Side-chain changes in a nanobody against a Pseudomonas PepSY domain-containing protein

Target, a PepSY domain-containing protein from Pseudomonas: MKNTLLILASTLLLGAAAHAQAACDATLVKDLIGKKFDAATEKDAKARAGADIVRSTLPGGMFVTKDGANINRLSIMVDEEGKIKSITCN

Starting nanobody, numbered sequentially along the chain: EVQLVESGGGLVQPGGSLRLSCAASGFTISDYDMSWVRQAPGKGLEWIGRINPKGSTAYNPSLKSLVTISRDNSKNTLYLQMNSLRAEDTATYYCARYDEDTWYLEYWGQGTTVTVSS

Backbone model:
């Protein structure tokens, strides 16, 4: 009958949903550790972890950035054999 | 307590060779992944390579033919051998210790400067 109350409730829920944006969660992609790293796996890991951005090392490489952690970035360490060594949000 | 001190930098002619040293104190270098990193003037950091506790090395593919990483555990010292140096190899060279818990190179030396000039 009256849609004004539903509109206000929907607006508040939409606002709350916007503020509750999913953060990067590497626990959701732990199954990928030990698997071959490639573009498809990178895309899958980023999406499943809910990350805004993704980065990876060269095989056997290290991250050299000194800019501190980014909780919305998925970081993938790739071992010398081209397999995923570890995955975290930082 | 953890300290890294690079040395061996200086002025070198193009085509020359240079060996850099990194003396470590406060920890045993063979217990950690150790890296060399460089920064050319006005540029970002560039990872050169690393040596792990087992002595296995990995290198940036763009630099692999020019550099060799080694260590002397009795001196607690890391080395970077550089050959066939070019002007673009002019940079400050750092050694750094990797921290598994943070995924960063947490401890850095102050660097040693290499200038390649004709």
């Amino acid at each position: 009958m009256k849609n004004t109350l539903l509109i206000l409730a929907s607006t508040l829920l939409l606002g709350a949903a916007a503020h509750a944006q999913a953060a990067c969660d590497a626990t959701l992609v732990k199954d990928l550790i030990g698997k071959k790293f490639d573009a498809a796996t990178e895309k899958d890991a980023k999406a499943r972890a809910g990350a805004d951005i993704v980065r990876s090392t060269l095989p056997g490489g290290m991250f050299v950035t000194k800019d501190g952690a980014n909780i919305n970035r998925l970081s993938i360490m790739v071992d010398e054999e081209g397999k995923i060594k570890s995955i975290t949000c930082n | 307590e953890v300290q890294l001190v690079e040395s061996g930098g200086g002025l070198v002619q193009p085509g020359g060779s240079l060996r850099l040293s990194c003396a470590a104190s406060g920890f045993t270098i063979s217990d950690y992944d150790m890296s060399w990193v460089r920064q050319a003037p006005g540029k970002g950091l560039e990872w050169i390579g690393r040596i792990n506790p087992k002595g296995s090395t990995a290198y940036n593919p763009s630099l692999k033919s020019l550099v060799t990483i080694s260590r002397d555990n009795s001196k607690n010292t890391l080395y970077l051998q550089m050959n066939s140096l070019r002007a673009e190899d002019t940079a400050t060279y750092y050694c750094a210790r990797y921290d598994e818990d943070t995924w960063y190179l947490e401890y850095w030396g102050q660097g040693t400067t290499v200038t390649v000039s004709s």

All structures and binding effects here are computed, not measured.

Step 1 makes D33S, Y98L and E106Q in the starting nanobody, the first parent, and computed binding goes down. In the parent, D33 in CDR1 touches target M62, and Y98 in CDR3 lies against target M62 and M77, while binder E106 has no stable partner. The variant cannot be placed reliably on the target, so the cause stays open.

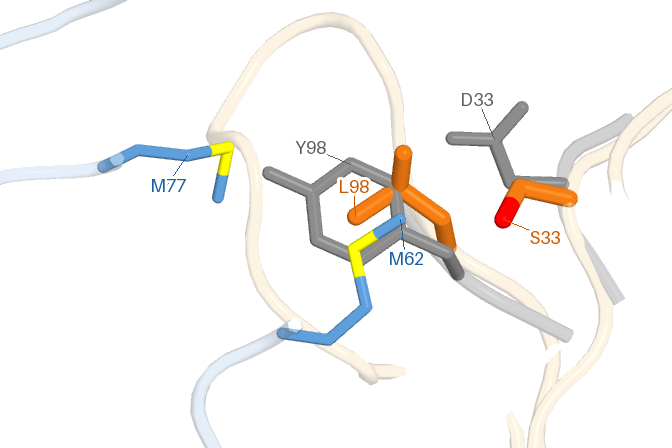
Y98L and D33S near target M62 and M77, with old side chains gray, new ones orange and target residues blue. Here and below, any dashes link polar atoms that lie close in one sampled model; some don't hold up in repeat predictions, and the text doesn't count them.

Step 2 combines A58Y, Y98V and D99N, which are expected to enhance affinity greatly. In CDR2, A58 only touches target G60, whereas the longer tyrosine reaches target E80 and hydrogen-bonds to it. Binder V98 keeps target M62 but gives up M77, and position 99 makes no lasting contact either way. The pose shifts, bringing binder Y104 onto target M77 and the backbone of binder T102 into a hydrogen bond with target S86. No change can be credited alone, and all three pass into the new parent.

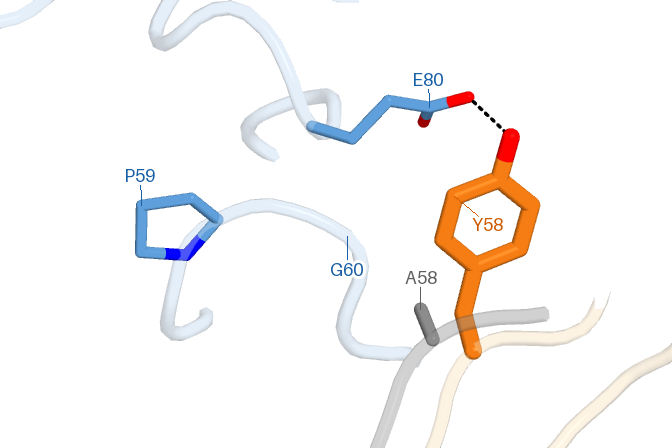
A58Y beside target P59, G60 and E80.

Step 3 tries V98F, N99D and E100D. By the model, this variant is much less likely to bind. The phenylalanine reaches target M77 as well as M62, while binder positions 99 and 100 stay out of contact. The pose moves and the hydrogen bond to target S86 disappears, suggesting that a ring at 98 partly undoes the previous rearrangement. The parent stays.

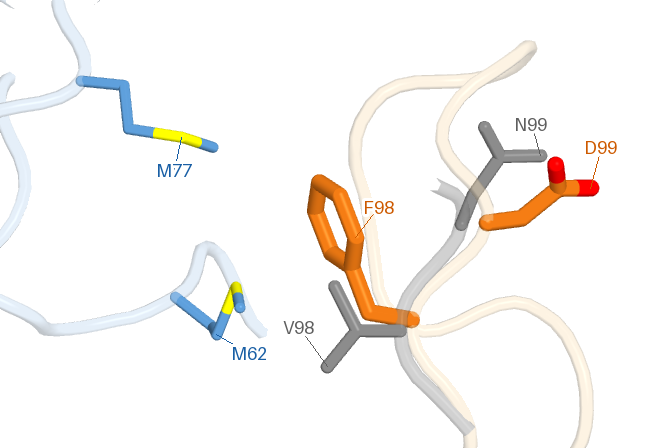
V98F and N99D near target M62 and M77, with the old binder laid onto the new pose.

With S35F, Y58N and Y104L in step 4, computed binding drops sharply, and no dependable complex emerges. The parent's Y104 rests on target F63, M77, T88 and N90 and hydrogen-bonds to the last two, which a leucine side chain cannot do. Asparagine may also fall short of target E80, and phenylalanine may crowd target M62, which binder S35 only grazes.

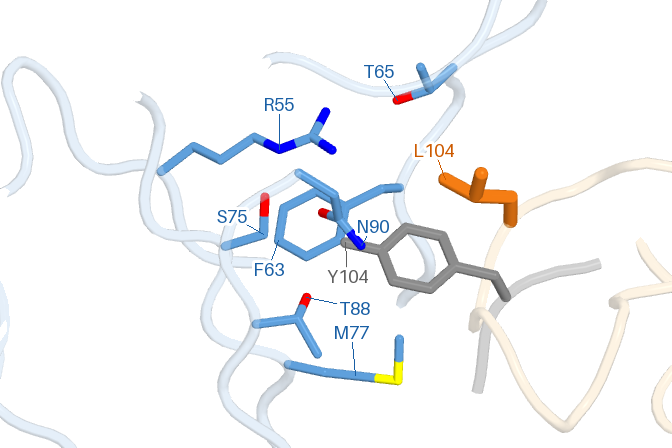
Y104L among target F63, M77, T88 and N90.

Step 5, V98P with T102V and Y104F, is expected to reduce affinity. All three new residues only brush the target. Phenylalanine lacks the hydroxyl that bonds to target T88 and N90, the backbone bond from binder 102 to target S86 is gone, and proline has less contact with target M62 than valine. Any of these losses could matter.

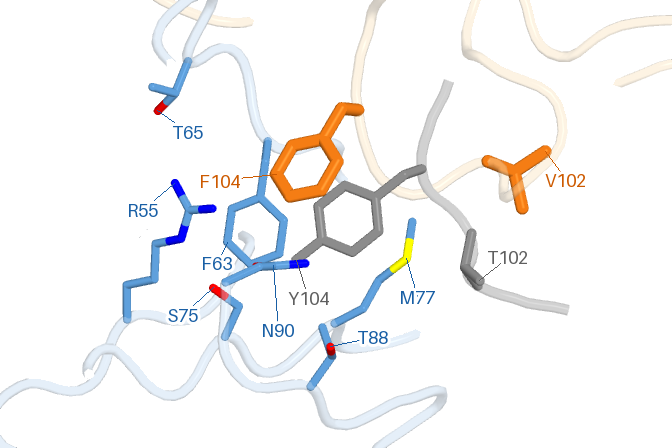
Y104F and T102V near target F63, T65, M77, T88 and N90.

Step 6 introduces R50F, V98Y and W103Y, a set expected to hurt badly. The model finds no convincing placement. In the parent, R50 of CDR2 hydrogen-bonds to the backbone of target G60, lies against M62 and forms a salt bridge with E80. Phenylalanine can make neither polar interaction, a plausible cost, though both CDR3 changes may contribute.

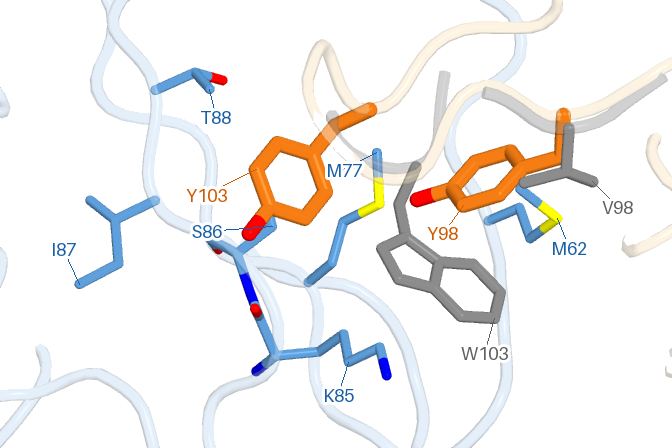
W103Y and V98Y near target M62, M77 and K85, with the variant laid onto the parent's pose.

Step 7 makes W103V alone, and computed binding falls. The tryptophan spans target M62, M77 and K85, while valine keeps only the latter two. The short, branched side chain probably covers too little of this surface.

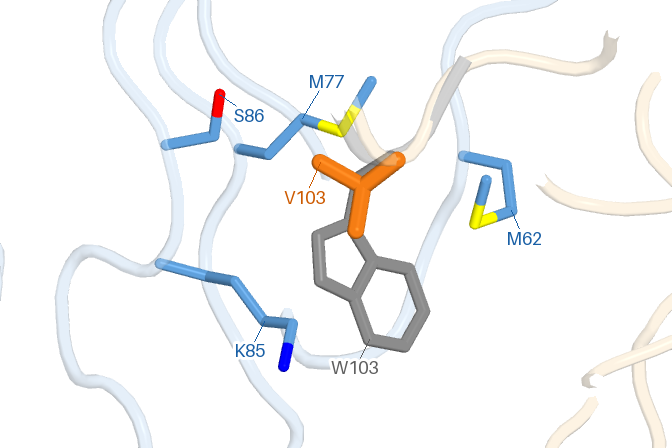
W103V beside target M62, M77, K85 and S86.

In step 8, R50T, Y104A and L105W are expected to reduce affinity greatly. Two side chains that hydrogen-bond to the target are cut short, and a bulky ring replaces the leucine touching target M62. Without a trustworthy structure, these effects cannot be separated.

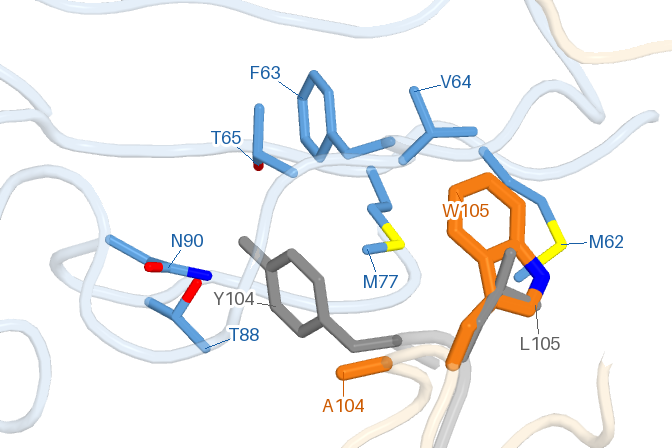
Y104A and L105W near target M62, F63, V64 and N90, with the variant laid onto the parent's pose.

Step 9 tests W103Q, which leaves computed binding about level. Like valine, glutamine loses target M62 and keeps M77 and K85, but it also reaches S86. Contact with M62 therefore seems dispensable here if the side chain has enough reach. Binder R50 ends up near the like charge of target K85, which may offset some benefit. The parent keeps W103.

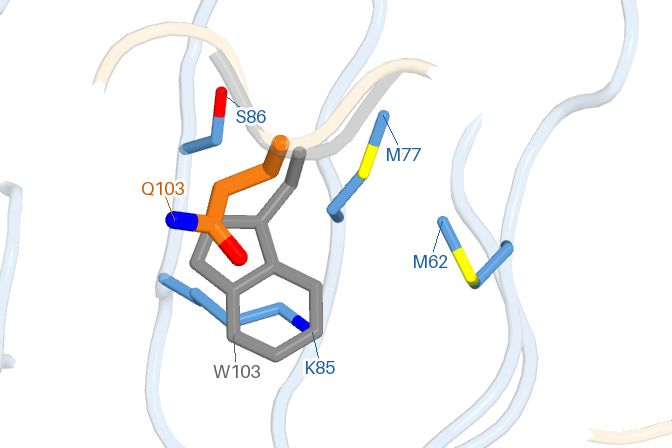
W103Q beside target M62, M77, K85 and S86.

Step 10 brings V98I, T102H and W103N, and the model rates binding far less likely. In the parent, these positions meet target M62, M77, K85 and S86. Extra bulk at 98 and 102 or shorter reach at 103 could disturb the fit, but the variant's placement is too uncertain to tell.

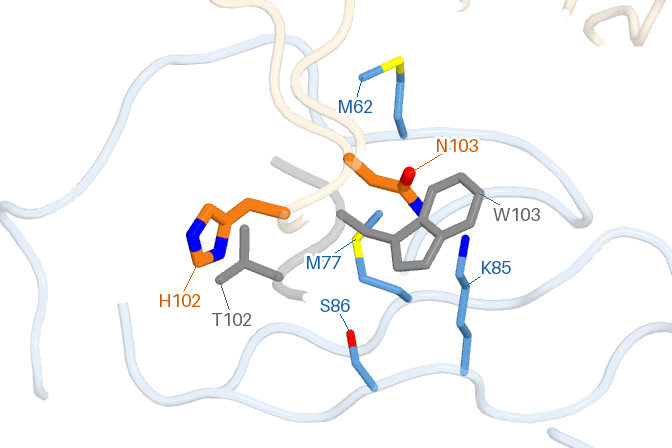
W103N and T102H near target M62, M77, K85 and S86.

Step 11 makes I29F, Y104S and E106Q, and computed binding goes up strongly. Serine gives up the tyrosine's contacts with target F63, M77 and T88, keeps a hydrogen bond to N90 and now touches D67. Binder N99 and T102 both hydrogen-bond to target D67, and binder S35 settles against target M62, although the salt bridge to target E80 and the bond from binder T102 to target S86 are lost. The smaller residue may let CDR3 close around the aspartate. Binder positions 29 and 106 have no lasting contact before or after, but indirect effects remain possible. This variant becomes the parent.

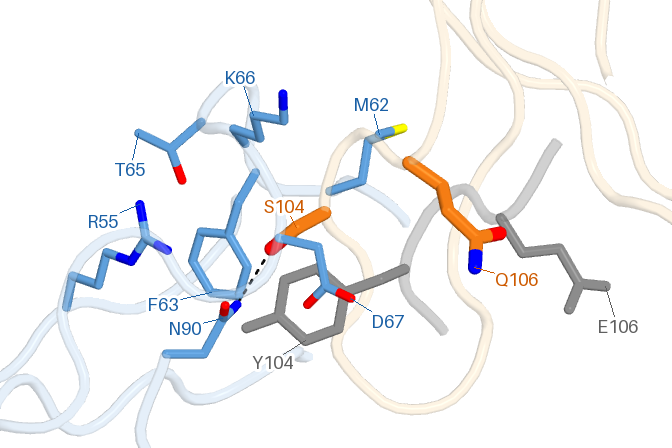
Y104S and E106Q near target F63, T65, K66, D67 and N90.

Step 12, with S35L, T102V and W103S, is expected to hurt severely and yields no reliable complex. The parent's T102 hydrogen-bonds to target D67 and touches T88 and N90, and valine has a similar shape without the hydroxyl. Serine at 103 probably covers less of target M77 and K85, while leucine at 35 may crowd target M62.

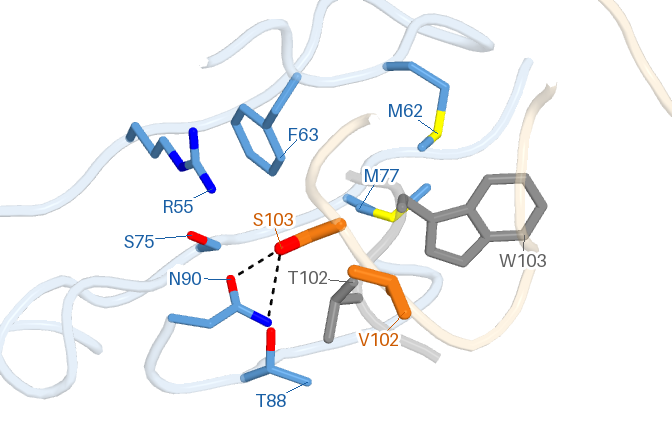
W103S and T102V near target F63, M77, T88 and N90.

Step 13 applies D33S, V98L and S104Y. Computed binding falls steeply. Binder position 33 stays out of contact, and 98 still touches target M62. The tyrosine regains target F63, M77 and T88, yet binder N99 loses target D67 and binder S35 loses target M62. The D67 arrangement seems worth more than the ring's contacts, though the other changes may share the blame.

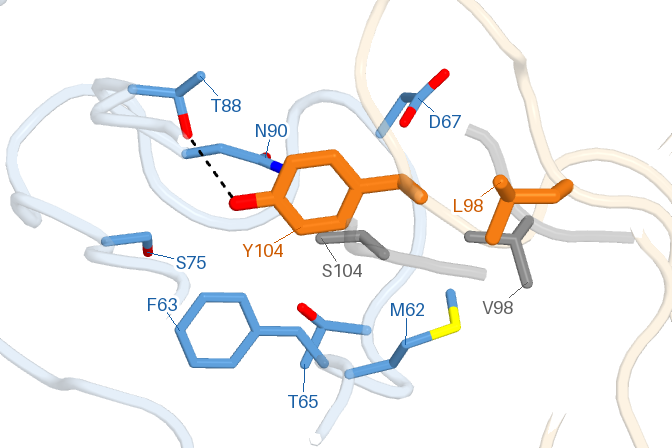
S104Y and V98L near target M62, F63, D67, T88 and N90.

In step 14, S35G alone is expected to enhance affinity. Glycine only grazes target M62, where serine rests against it, and framework contact with target V64 passes from binder W47 to V37. The contacts do not clearly explain the gain, though extra room may let the target loop seat better. G35 joins the parent.

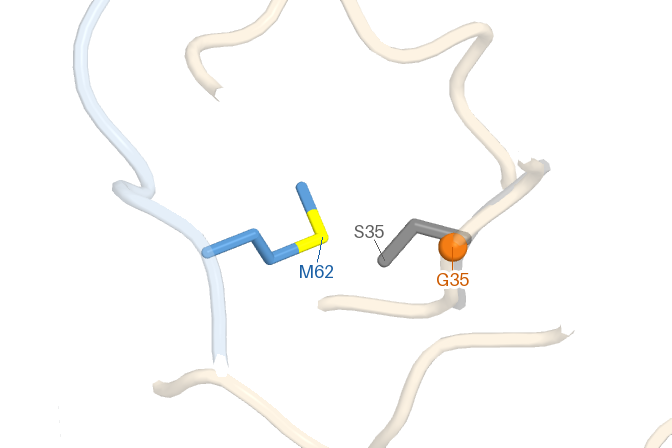
S35G beside target M62.

Step 15 makes only T102S, and the variant is much less likely to bind, by the model. Serine keeps the hydrogen bond to target D67 and the contact with T88, but loses the close fit against D67 and N90. Threonine's methyl group thus appears important, perhaps by filling space and steadying the hydroxyl.

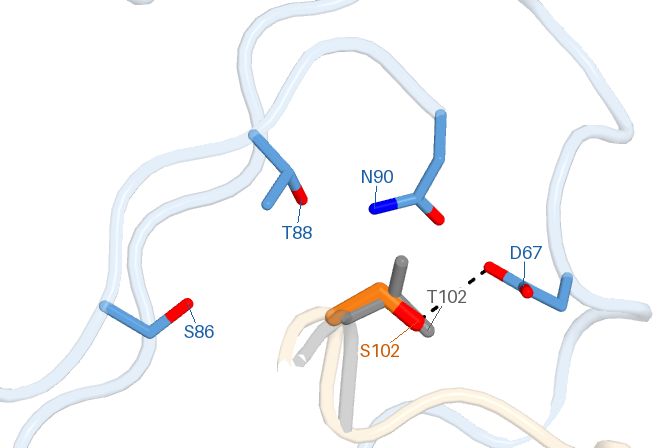
T102S among target D67, S86, T88 and N90.

Step 16 combines R50N, N99P and S104N, with a large expected loss of affinity and no credible pose. The parent's R50 bonds to the backbone of target G60 and G61, probably beyond asparagine's reach. Proline removes the amide that bonds to target D67, and a larger residue at 104 may fit poorly between target D67 and N90.

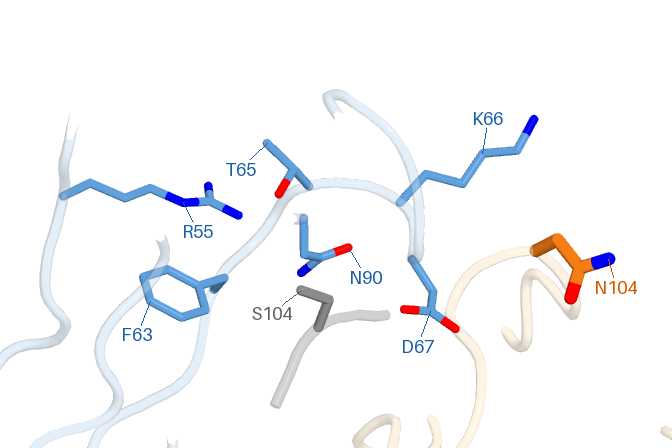
S104N near target T65, K66, D67 and N90, with the variant laid onto the parent's pose.

Step 17 tries D101Q, and computed binding is essentially unchanged. Both residues hydrogen-bond to target S86 through the backbone, which probably explains the indifference to this swap. The parent keeps D101.

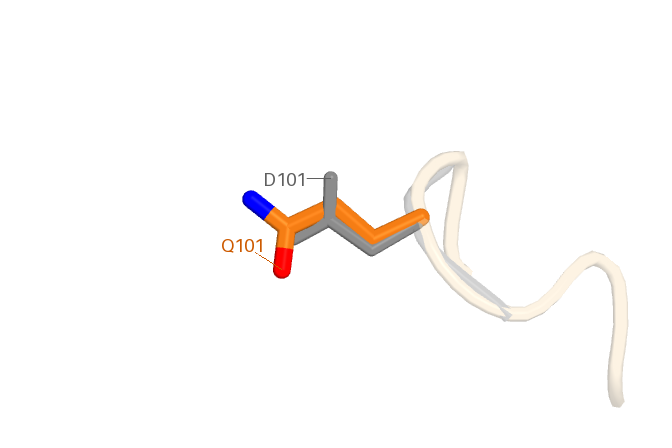
D101Q, with no target residue close enough to be drawn.

The best design overall comes from step 14. It carries I29F, S35G, A58Y, Y98V, D99N, Y104S and E106Q, has a confidently modelled interface, and is predicted to bind far better than the start.

Its sequence: EVQLVESGGGLVQPGGSLRLSCAASGFTFSDYDMGWVRQAPGKGLEWIGRINPKGSTYYNPSLKSLVTISRDNSKNTLYLQMNSLRAEDTATYYCARVNEDTWSLQYWGQGTTVTVSS

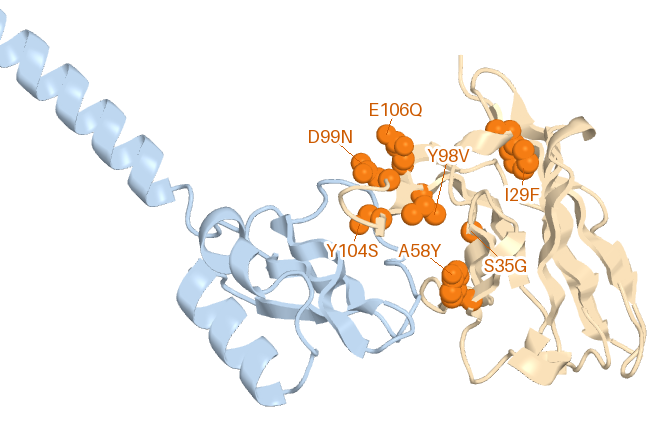
The whole final complex, with the target pale blue, the binder pale orange and side chains that differ from the start as orange spheres.

The predictions favor a binder that holds the target loop from L58 to D67 with a hydrophobic surface at one end and polar groups at the other. Binder V37, L45, W47, V98 and L105 supply the hydrophobic surface around target L58, M62 and V64, and binder W108 meets target K66. In CDR2, the long R50 bonds to the target backbone at G60 and G61, while binder Y58 lies against target G60 and E80. Near target M62, the favored binder residues are small, glycine at 35 and valine at 98.

Around target D67 and N90, the model prefers compact, neutral hydrogen-bonding residues: binder N99, T102 and S104, with the clearest evidence for threonine. Binder W103 and L105 add backbone bonds to the target loop. Position 103 seems to need reach across target M77 and K85, since glutamine matches tryptophan in an earlier parent and valine does not.

The predictions argue directly against T102S and W103V. They also disfavor replacing R50, adding bulk at 35 or 98, and restoring tyrosine at 104 once target D67 is engaged, although those cautions rest on steps with several changes at once.